An arginine on one helix of the target, with a phenylalanine a turn before it and a tyrosine a turn after, puts a positive charge in the middle of an otherwise largely nonpolar stretch of the binding site. The target is a UVR domain-containing protein from Spirochaetota, possibly just one domain of it, and the binder is a 63-residue minibinder. All structures and binding effects described here are computed, and none is measured.

Target: MLQNEGIMFYYRYLHLFQVGDYERTIRDTEHNLKICELAEKYCEKDDDPMVILQYRPYILRMNAISKAMISLHKNLKAMAQQILESAINSINEIPEIDSPTFQFEKARSLNYLKAALNQVKEKEEGPVDKLRKELEEAVAEEDYERAAQLRDRINDLTQE

Starting binder: MDKEALRIRQERIEEAAPQAIELLENSSPDDRDEIKKIVSDFFKAEGRLVKALIQQAIDEAES

Co-folded model of the target and the binder:
Amino acid sequence: MLQNEGIMFYYRYLHLFQVGDYERTIRDTEHNLKICELAEKYCEKDDDPMVILQYRPYILRMNAISKAMISLHKNLKAMAQQILESAINSINEIPEIDSPTFQFEKARSLNYLKAALNQVKEKEEGPVDKLRKELEEAVAEEDYERAAQLRDRINDLTQE
Amino acid sequence: MDKEALRIRQERIEEAAPQAIELLENSSPDDRDEIKKIVSDFFKAEGRLVKALIQQAIDEAES
Repeated sequence: MLQNEGIMFYYRYLHLFQVGDYERTIRDTEHNLKICELAEKYCEKDDDPMVILQYRPYILRMNAISKAMISLHKNLKAMAQQILESAINSINEIPEIDSPTFQFEKARSLNYLKAALNQVKEKEEGPVDKLRKELEEAVAEEDYERAAQLRDRINDLTQE
Repeated sequence: MDKEALRIRQERIEEAAPQAIELLENSSPDDRDEIKKIVSDFFKAEGRLVKALIQQAIDEAES
């Protein structure tokens, strides 16, 4: 019963994140992280709340990516980087649980956050960089009319 | 990438995650190489999605 209510919160914040409601995602994941702390501290192995701990890496990931998205929308890349790095460290510190669910969600969450971190750390693509990628795609598709238009736009932007 | 394409890709990823867990729970040691490839492909697809989401947020902040 208690686990089923926690699972419904997990699906809720997946939906909230998908629609871009990062503030509610943060609120709901922080609530579930508190439940994880209580379960770890006070619950015995056979208690239903111990099942939520298998998802702790997932909950931490969703909390972190939502905070990072808010920071990125404010053009605060350094803050987003710090949030993602801190979450990776926190996930690596979670006590291991011998279950396929925990092992999968831990590996998934680390892969997710590392991919996000790498993207935040890449040099910003400017408008010209985006057009160059579109030009490469147009050439690969043999759409030479679009390629010529894209090359003209690139030349216009770079002649100043 | 437009927001609808990202939404569809995320739905596909979230549908695949419980299937991957079920495979891990039901697999034998003899299936390890096949399961590792399925999980690796899932992680690659999710990584690409996350990078696109991050880049979209960066682009929106600059526009």

That arginine is R108, between F104 and Y112. In the starting model it forms salt bridges with the binder's E14, on helix 1, and E46, on helix 2. Binder A20, I21, L24, F42 and F43 gather around target F104, and the rest of helix 2 runs past target A116 and Q119 toward H73. Mutations always refer to the binder. Each variant is made from the baseline, the best design so far, and compared with it.

L24A/F42I ranks about level with the baseline. L24 rests against target F104, and F42 against both F104 and R108, whereas neither smaller replacement keeps a steady contact. Binder A20 also leaves F104, but V39 moves onto it. The ring may have enough nonpolar neighbors that one can stand in for others. The starting design remains the baseline.

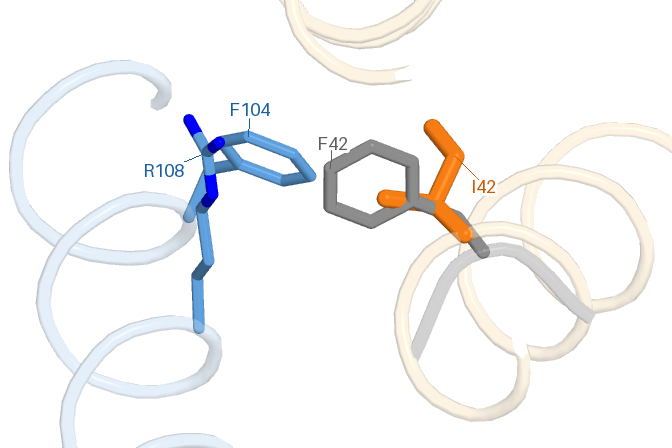
F42I beside target F104 and R108, with the old side chain in gray, the new one in orange and the target's residues in blue. Here and below, any dashes link polar atoms that lie close in one sampled model; the description keeps to bonds found in a majority of the models.

Q10K/E14R/A57F is far inferior by the score and is dropped. The variant has no reliable docked model, so any explanation rests on the old contacts. Q10 only grazes target F17 and Q18, but E14 pairs with R108, and an arginine there would turn attraction into repulsion. A57 sits against target M69, L72 and H73, where a phenyl ring may not fit. Either problem could account for the result.

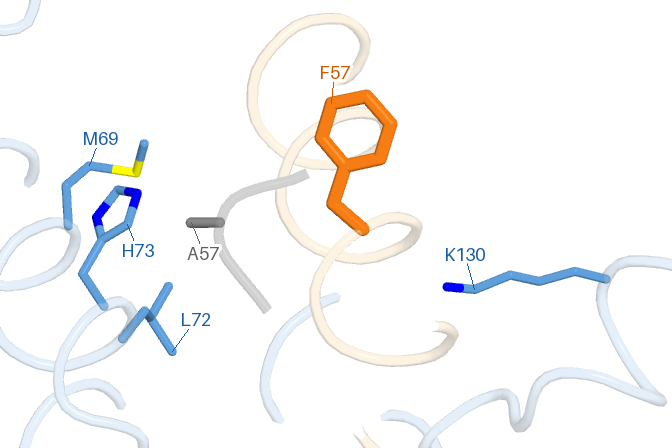
A57F laid onto the baseline's pose, with target M69, L72, H73 and K130.

I58T/E60Y leaves predicted affinity essentially unchanged and is not kept. Position 58 trades its contact with target K77 for one with K123. At position 60, a hydrogen bond to target H73 gives way to a tyrosine lying against the same histidine, while binder A57 loses touch with it. This end of helix 2 seems able to meet the target in more than one way.

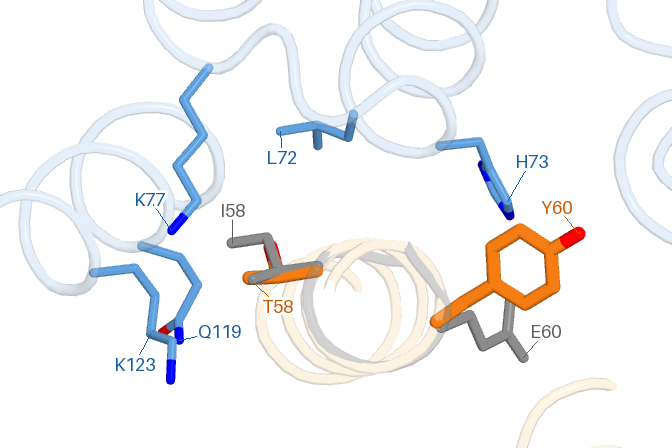
I58T and E60Y among target L72, H73, K77, Q119 and K123.

E14K/F42S ranks far worse, and the binder can no longer be placed with confidence. Lysine puts a positive charge where E14 pairs with target R108, and serine removes the ring that covers F104 and R108. Since F42I gives up those contacts in a variant that holds its rank, the charge reversal is the likelier cause, although a small polar serine could also weaken the binder's own core.

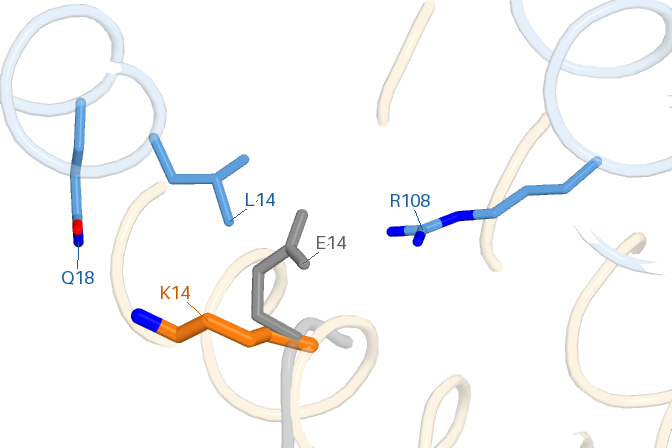
E14K superimposed on the baseline's pose, near target L14, Q18 and R108.

F43Y/E60T is expected to reduce affinity sharply, and it yields no dependable complex. F43 nestles among target F104, A107, R108 and N111, with a backbone hydrogen bond to N111, and an added hydroxyl may lack room or a partner there. Threonine is probably too short to reach H73 as E60 does, and its branched side chain suits a helix less well. The two effects cannot be separated.

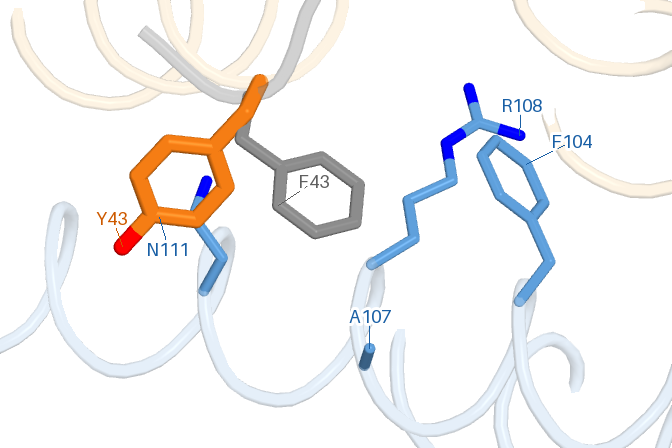
F43Y placed on the baseline's pose, with target F104, A107, R108 and N111.

With I13G/V39I/E62K, the rank falls far below the baseline and the binding mode becomes uncertain. The old contacts explain little: I13 and V39 only brush target R108 and F104, respectively, and E62 lies near the like-charged target E124, where lysine might be expected to help. One possibility is that glycine destabilizes helix 1 right beside E14.

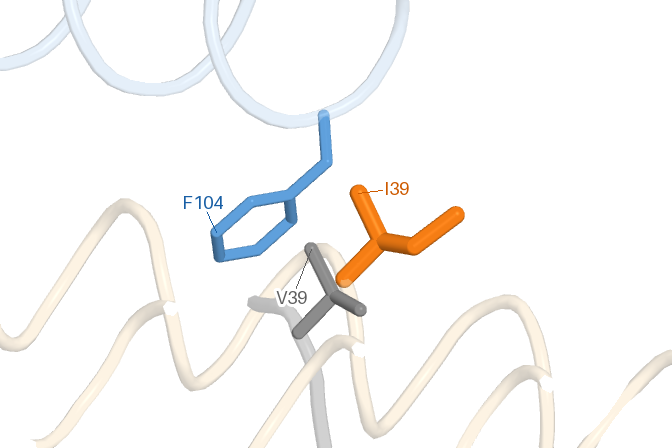
V39I overlaid on the baseline's pose, next to target F104.

I58E/E60P is also far inferior by the score, with no trustworthy placement. In the baseline, I58 leans on target K77 and E60 hydrogen-bonds to H73. Glutamate could in principle pair with the lysine, but it sacrifices a nonpolar side chain. Proline cannot make the bond to H73 and, lacking a backbone NH, is likely to distort the end of helix 2.

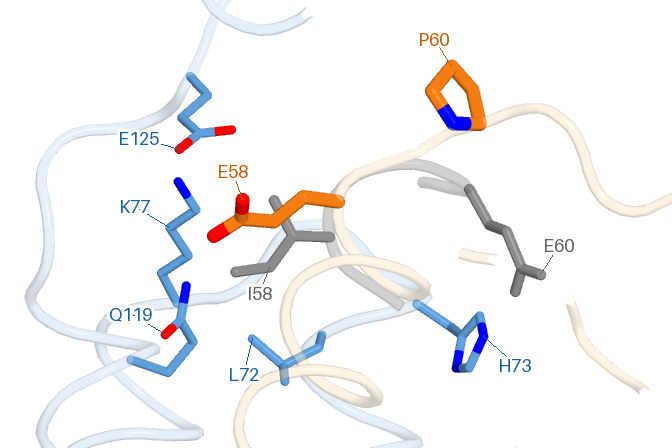
I58E and E60P laid onto the baseline's pose, with target L72, H73, K77, Q119 and E125.

F43E/D59R makes no appreciable difference to the ranking and is set aside. Of the residues that F43 contacts, glutamate retains only target N111, and position 59 has no steady partner before or after. Binder A57 loses H73, but helix 1 gains ground: E14 forms a salt bridge with target R61, A17 meets Y10 and P18 meets I7. These gains may offset the lost ring, which appears dispensable in this setting.

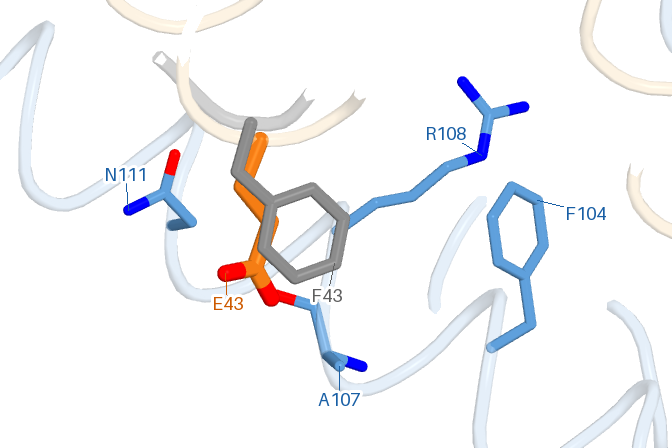
F43E with target F104, A107, R108 and N111.

For A17V/K51Q, expected affinity stays about the same, so the baseline stands. Valine makes firm contact with target F104 where alanine only skims it. Q51 lies along target A115 and Q119 as the lysine does and adds a hydrogen bond to the backbone of A115, which suggests that the positive charge is not needed here. Binder F42 meanwhile loses R108, perhaps cancelling the gains.

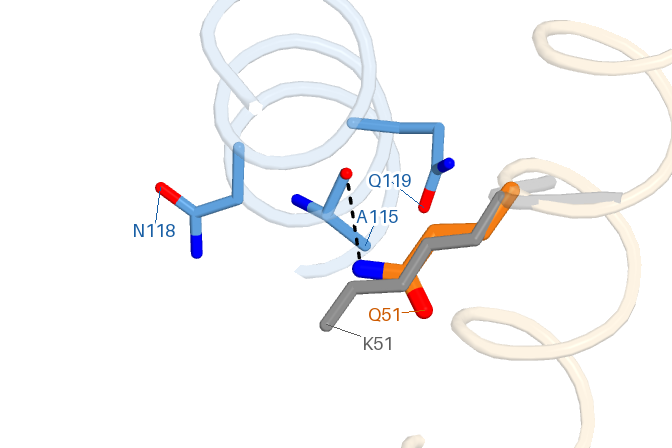
K51Q alongside target A115, N118 and Q119.

Q10S/P18A/E46D ranks better and becomes the baseline. Serine hydrogen-bonds to target Q18, which the longer glutamine only grazes. Aspartate keeps the salt bridge and side-chain contact with R108, though it gives up Y112. Position 18 has no steady target contact in either form, but replacing proline with alanine may make helix 1 more regular. Any of these mutations could be responsible for the improvement.

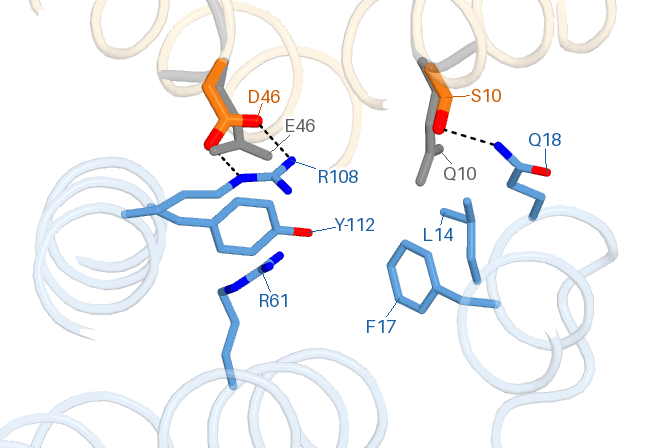
E46D and Q10S with target L14, F17, Q18, R61, R108 and Y112.

A17E/I58E is predicted to reduce affinity greatly, leaving no well-defined complex. In the new baseline A17 sits against target F104, so glutamate would press a charge onto an aromatic ring in a nonpolar patch. I58E again replaces the isoleucine that meets K77. Both variants containing I58E fare badly, but each carries another plausible cause.

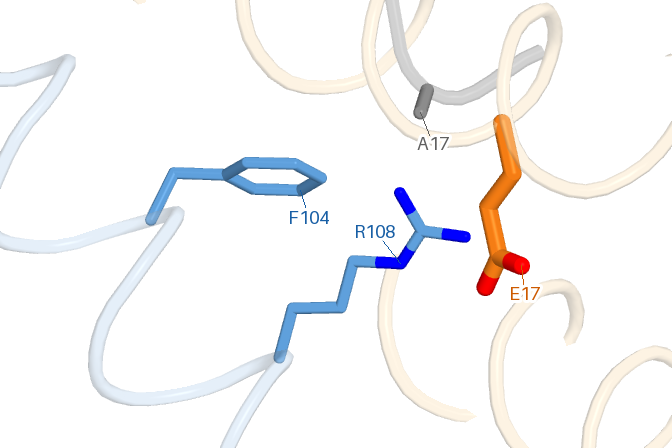
A17E superimposed on the baseline's pose, beside target F104 and R108.

R7L/D46G ranks far worse, and its docking is unresolved. R7 has only a marginal contact with target Q18, whereas D46 lies against R108 and pairs with its charge. Glycine removes that salt bridge and adds flexibility in the middle of helix 2, making it the more probable source of the damage.

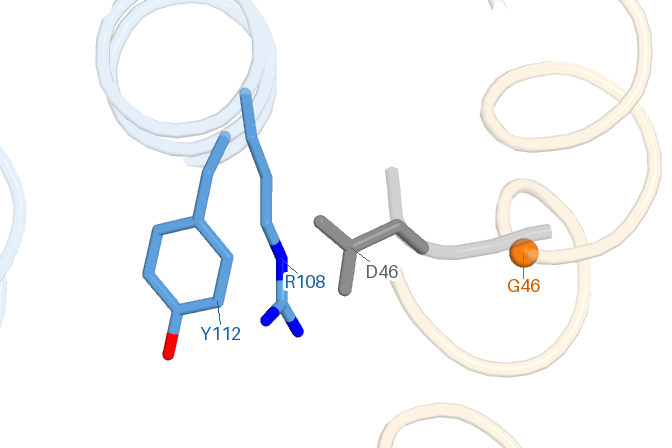
D46G placed on the baseline's pose, with target R108 and Y112.

By the score, E14I/D46E is far inferior, although this variant does retain a modelled interface. I14 contacts target Y10 and L14 but cannot form the salt bridge to R108, and binder S10 loses its hydrogen bond to Q18. E46 actually reaches more partners than D46, pairing with both R61 and R108 and touching Y112. Because the starting design also has E46, suspicion falls mainly on the loss of E14: neither nonpolar contact nor a well-connected acid on helix 2 seems to replace it.

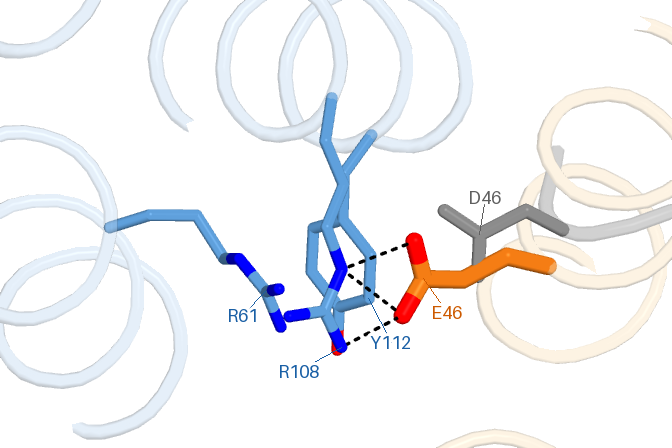
D46E with target R61, R108 and Y112.

F43L/E62N is expected to enhance affinity, and both mutations are carried forward. Leucine keeps the contacts with target R108 and N111, including the backbone hydrogen bond, while letting go of F104 and A107. Asparagine removes a negative charge near target E124 and only lightly touches that residue and N75. Relief of the repulsion, an easier fit at position 43, or both may explain the gain.

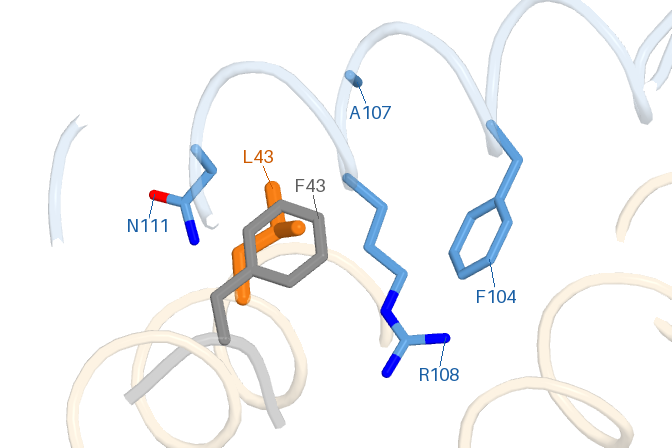
F43L among target F104, A107, R108 and N111.

A20I/L53Q ties roughly with the baseline and is not adopted. Isoleucine rests on target F104 just as alanine does. Q53, like L53, makes only glancing contact with target F17 and M69, and it also brushes Y112. Elsewhere binder R7 settles against Q18, and E14 contacts and hydrogen-bonds to Y58, but D46 no longer lies against R108 and A57 loses M69. The exchanges appear to balance.

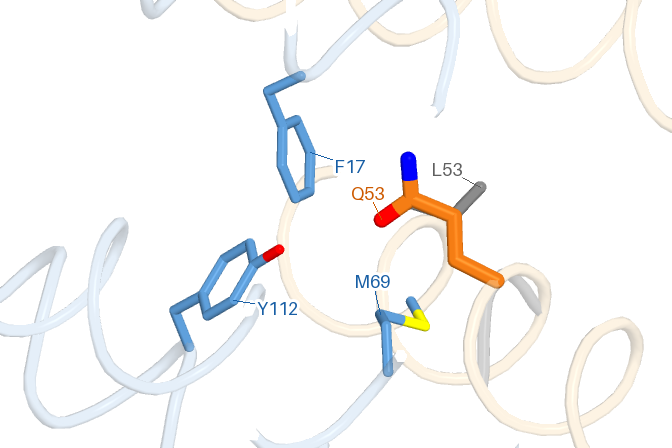
L53Q near target F17, M69 and Y112.

E22F/V50A is superior by the score and becomes the baseline. Alanine keeps valine's contacts with target Y112 and A116 and drops the one with A115. Position 22 has no steady contact as either residue, so any effect from it is presumably indirect. On helix 1, R7 and S10 come to rest against target Q18 and E14 hydrogen-bonds to Y58, while on helix 2, D46 loses its packing against R108 but keeps the salt bridge. A smaller residue at 50 may let the binder seat differently, though no variant isolates it.

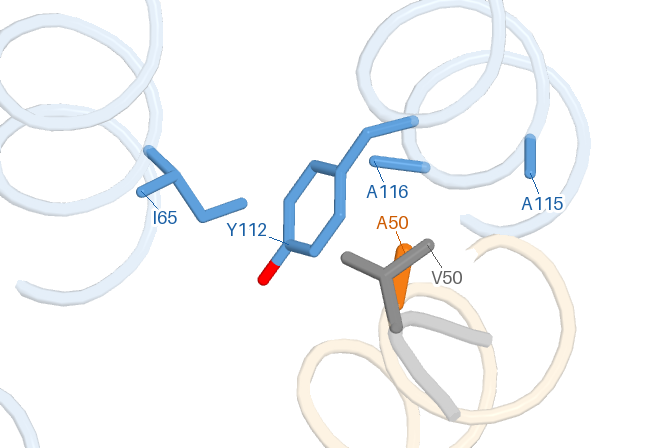
V50A with target I65, Y112, A115 and A116.

This design is the best overall. It carries Q10S/P18A/E22F/F43L/E46D/V50A/E62N, ranks far better than the start and has a confidently predicted interface.

Final binder: MDKEALRIRSERIEEAAAQAIFLLENSSPDDRDEIKKIVSDFLKADGRLAKALIQQAIDEANS

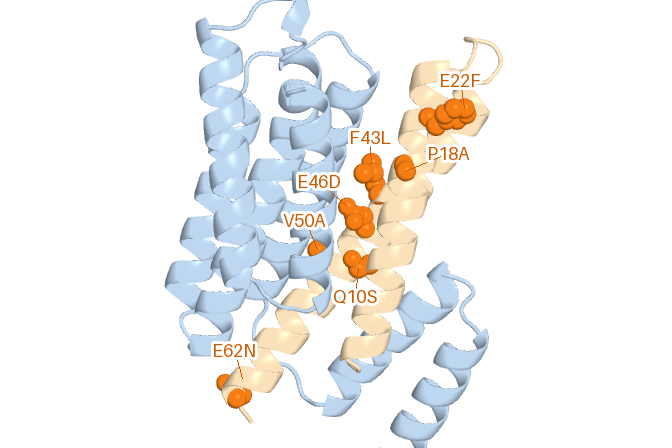
The whole final complex, with the target in pale blue, the binder in pale orange and the side chains that differ from the start as orange spheres.

The predictions favor, above all, acidic side chains at binder positions 14 and 46, facing target R108. In the final model E14 also hydrogen-bonds to Y58, and D46 also pairs with R61. Every variant that removes either acid ranks far worse, though always with other mutations present. Around target F104, the favored surface is nonpolar, supplied by A17, A20, I21, L24, V39 and F42, with some latitude in size.

Along helix 2, the preferred design has leucine at 43 against R108 and N111, alanine at 50 against Y112 and A116, isoleucine at 54 reaching I65, L72, A116 and V120, and alanine at 57 against M69, L72 and H73. Polar side chains line the edges: binder S10, E25, Q55 and E60 hydrogen-bond to target Q18, T101, Q119 and H73, respectively, and a neutral N62 replaces the acid near E124. As far as these combined mutations allow a judgment, the predictions argue against a positive or nonpolar residue at 14, glutamate at 17 or 58, a bulky ring at 57, tyrosine at 43, and new glycines or prolines within the helices.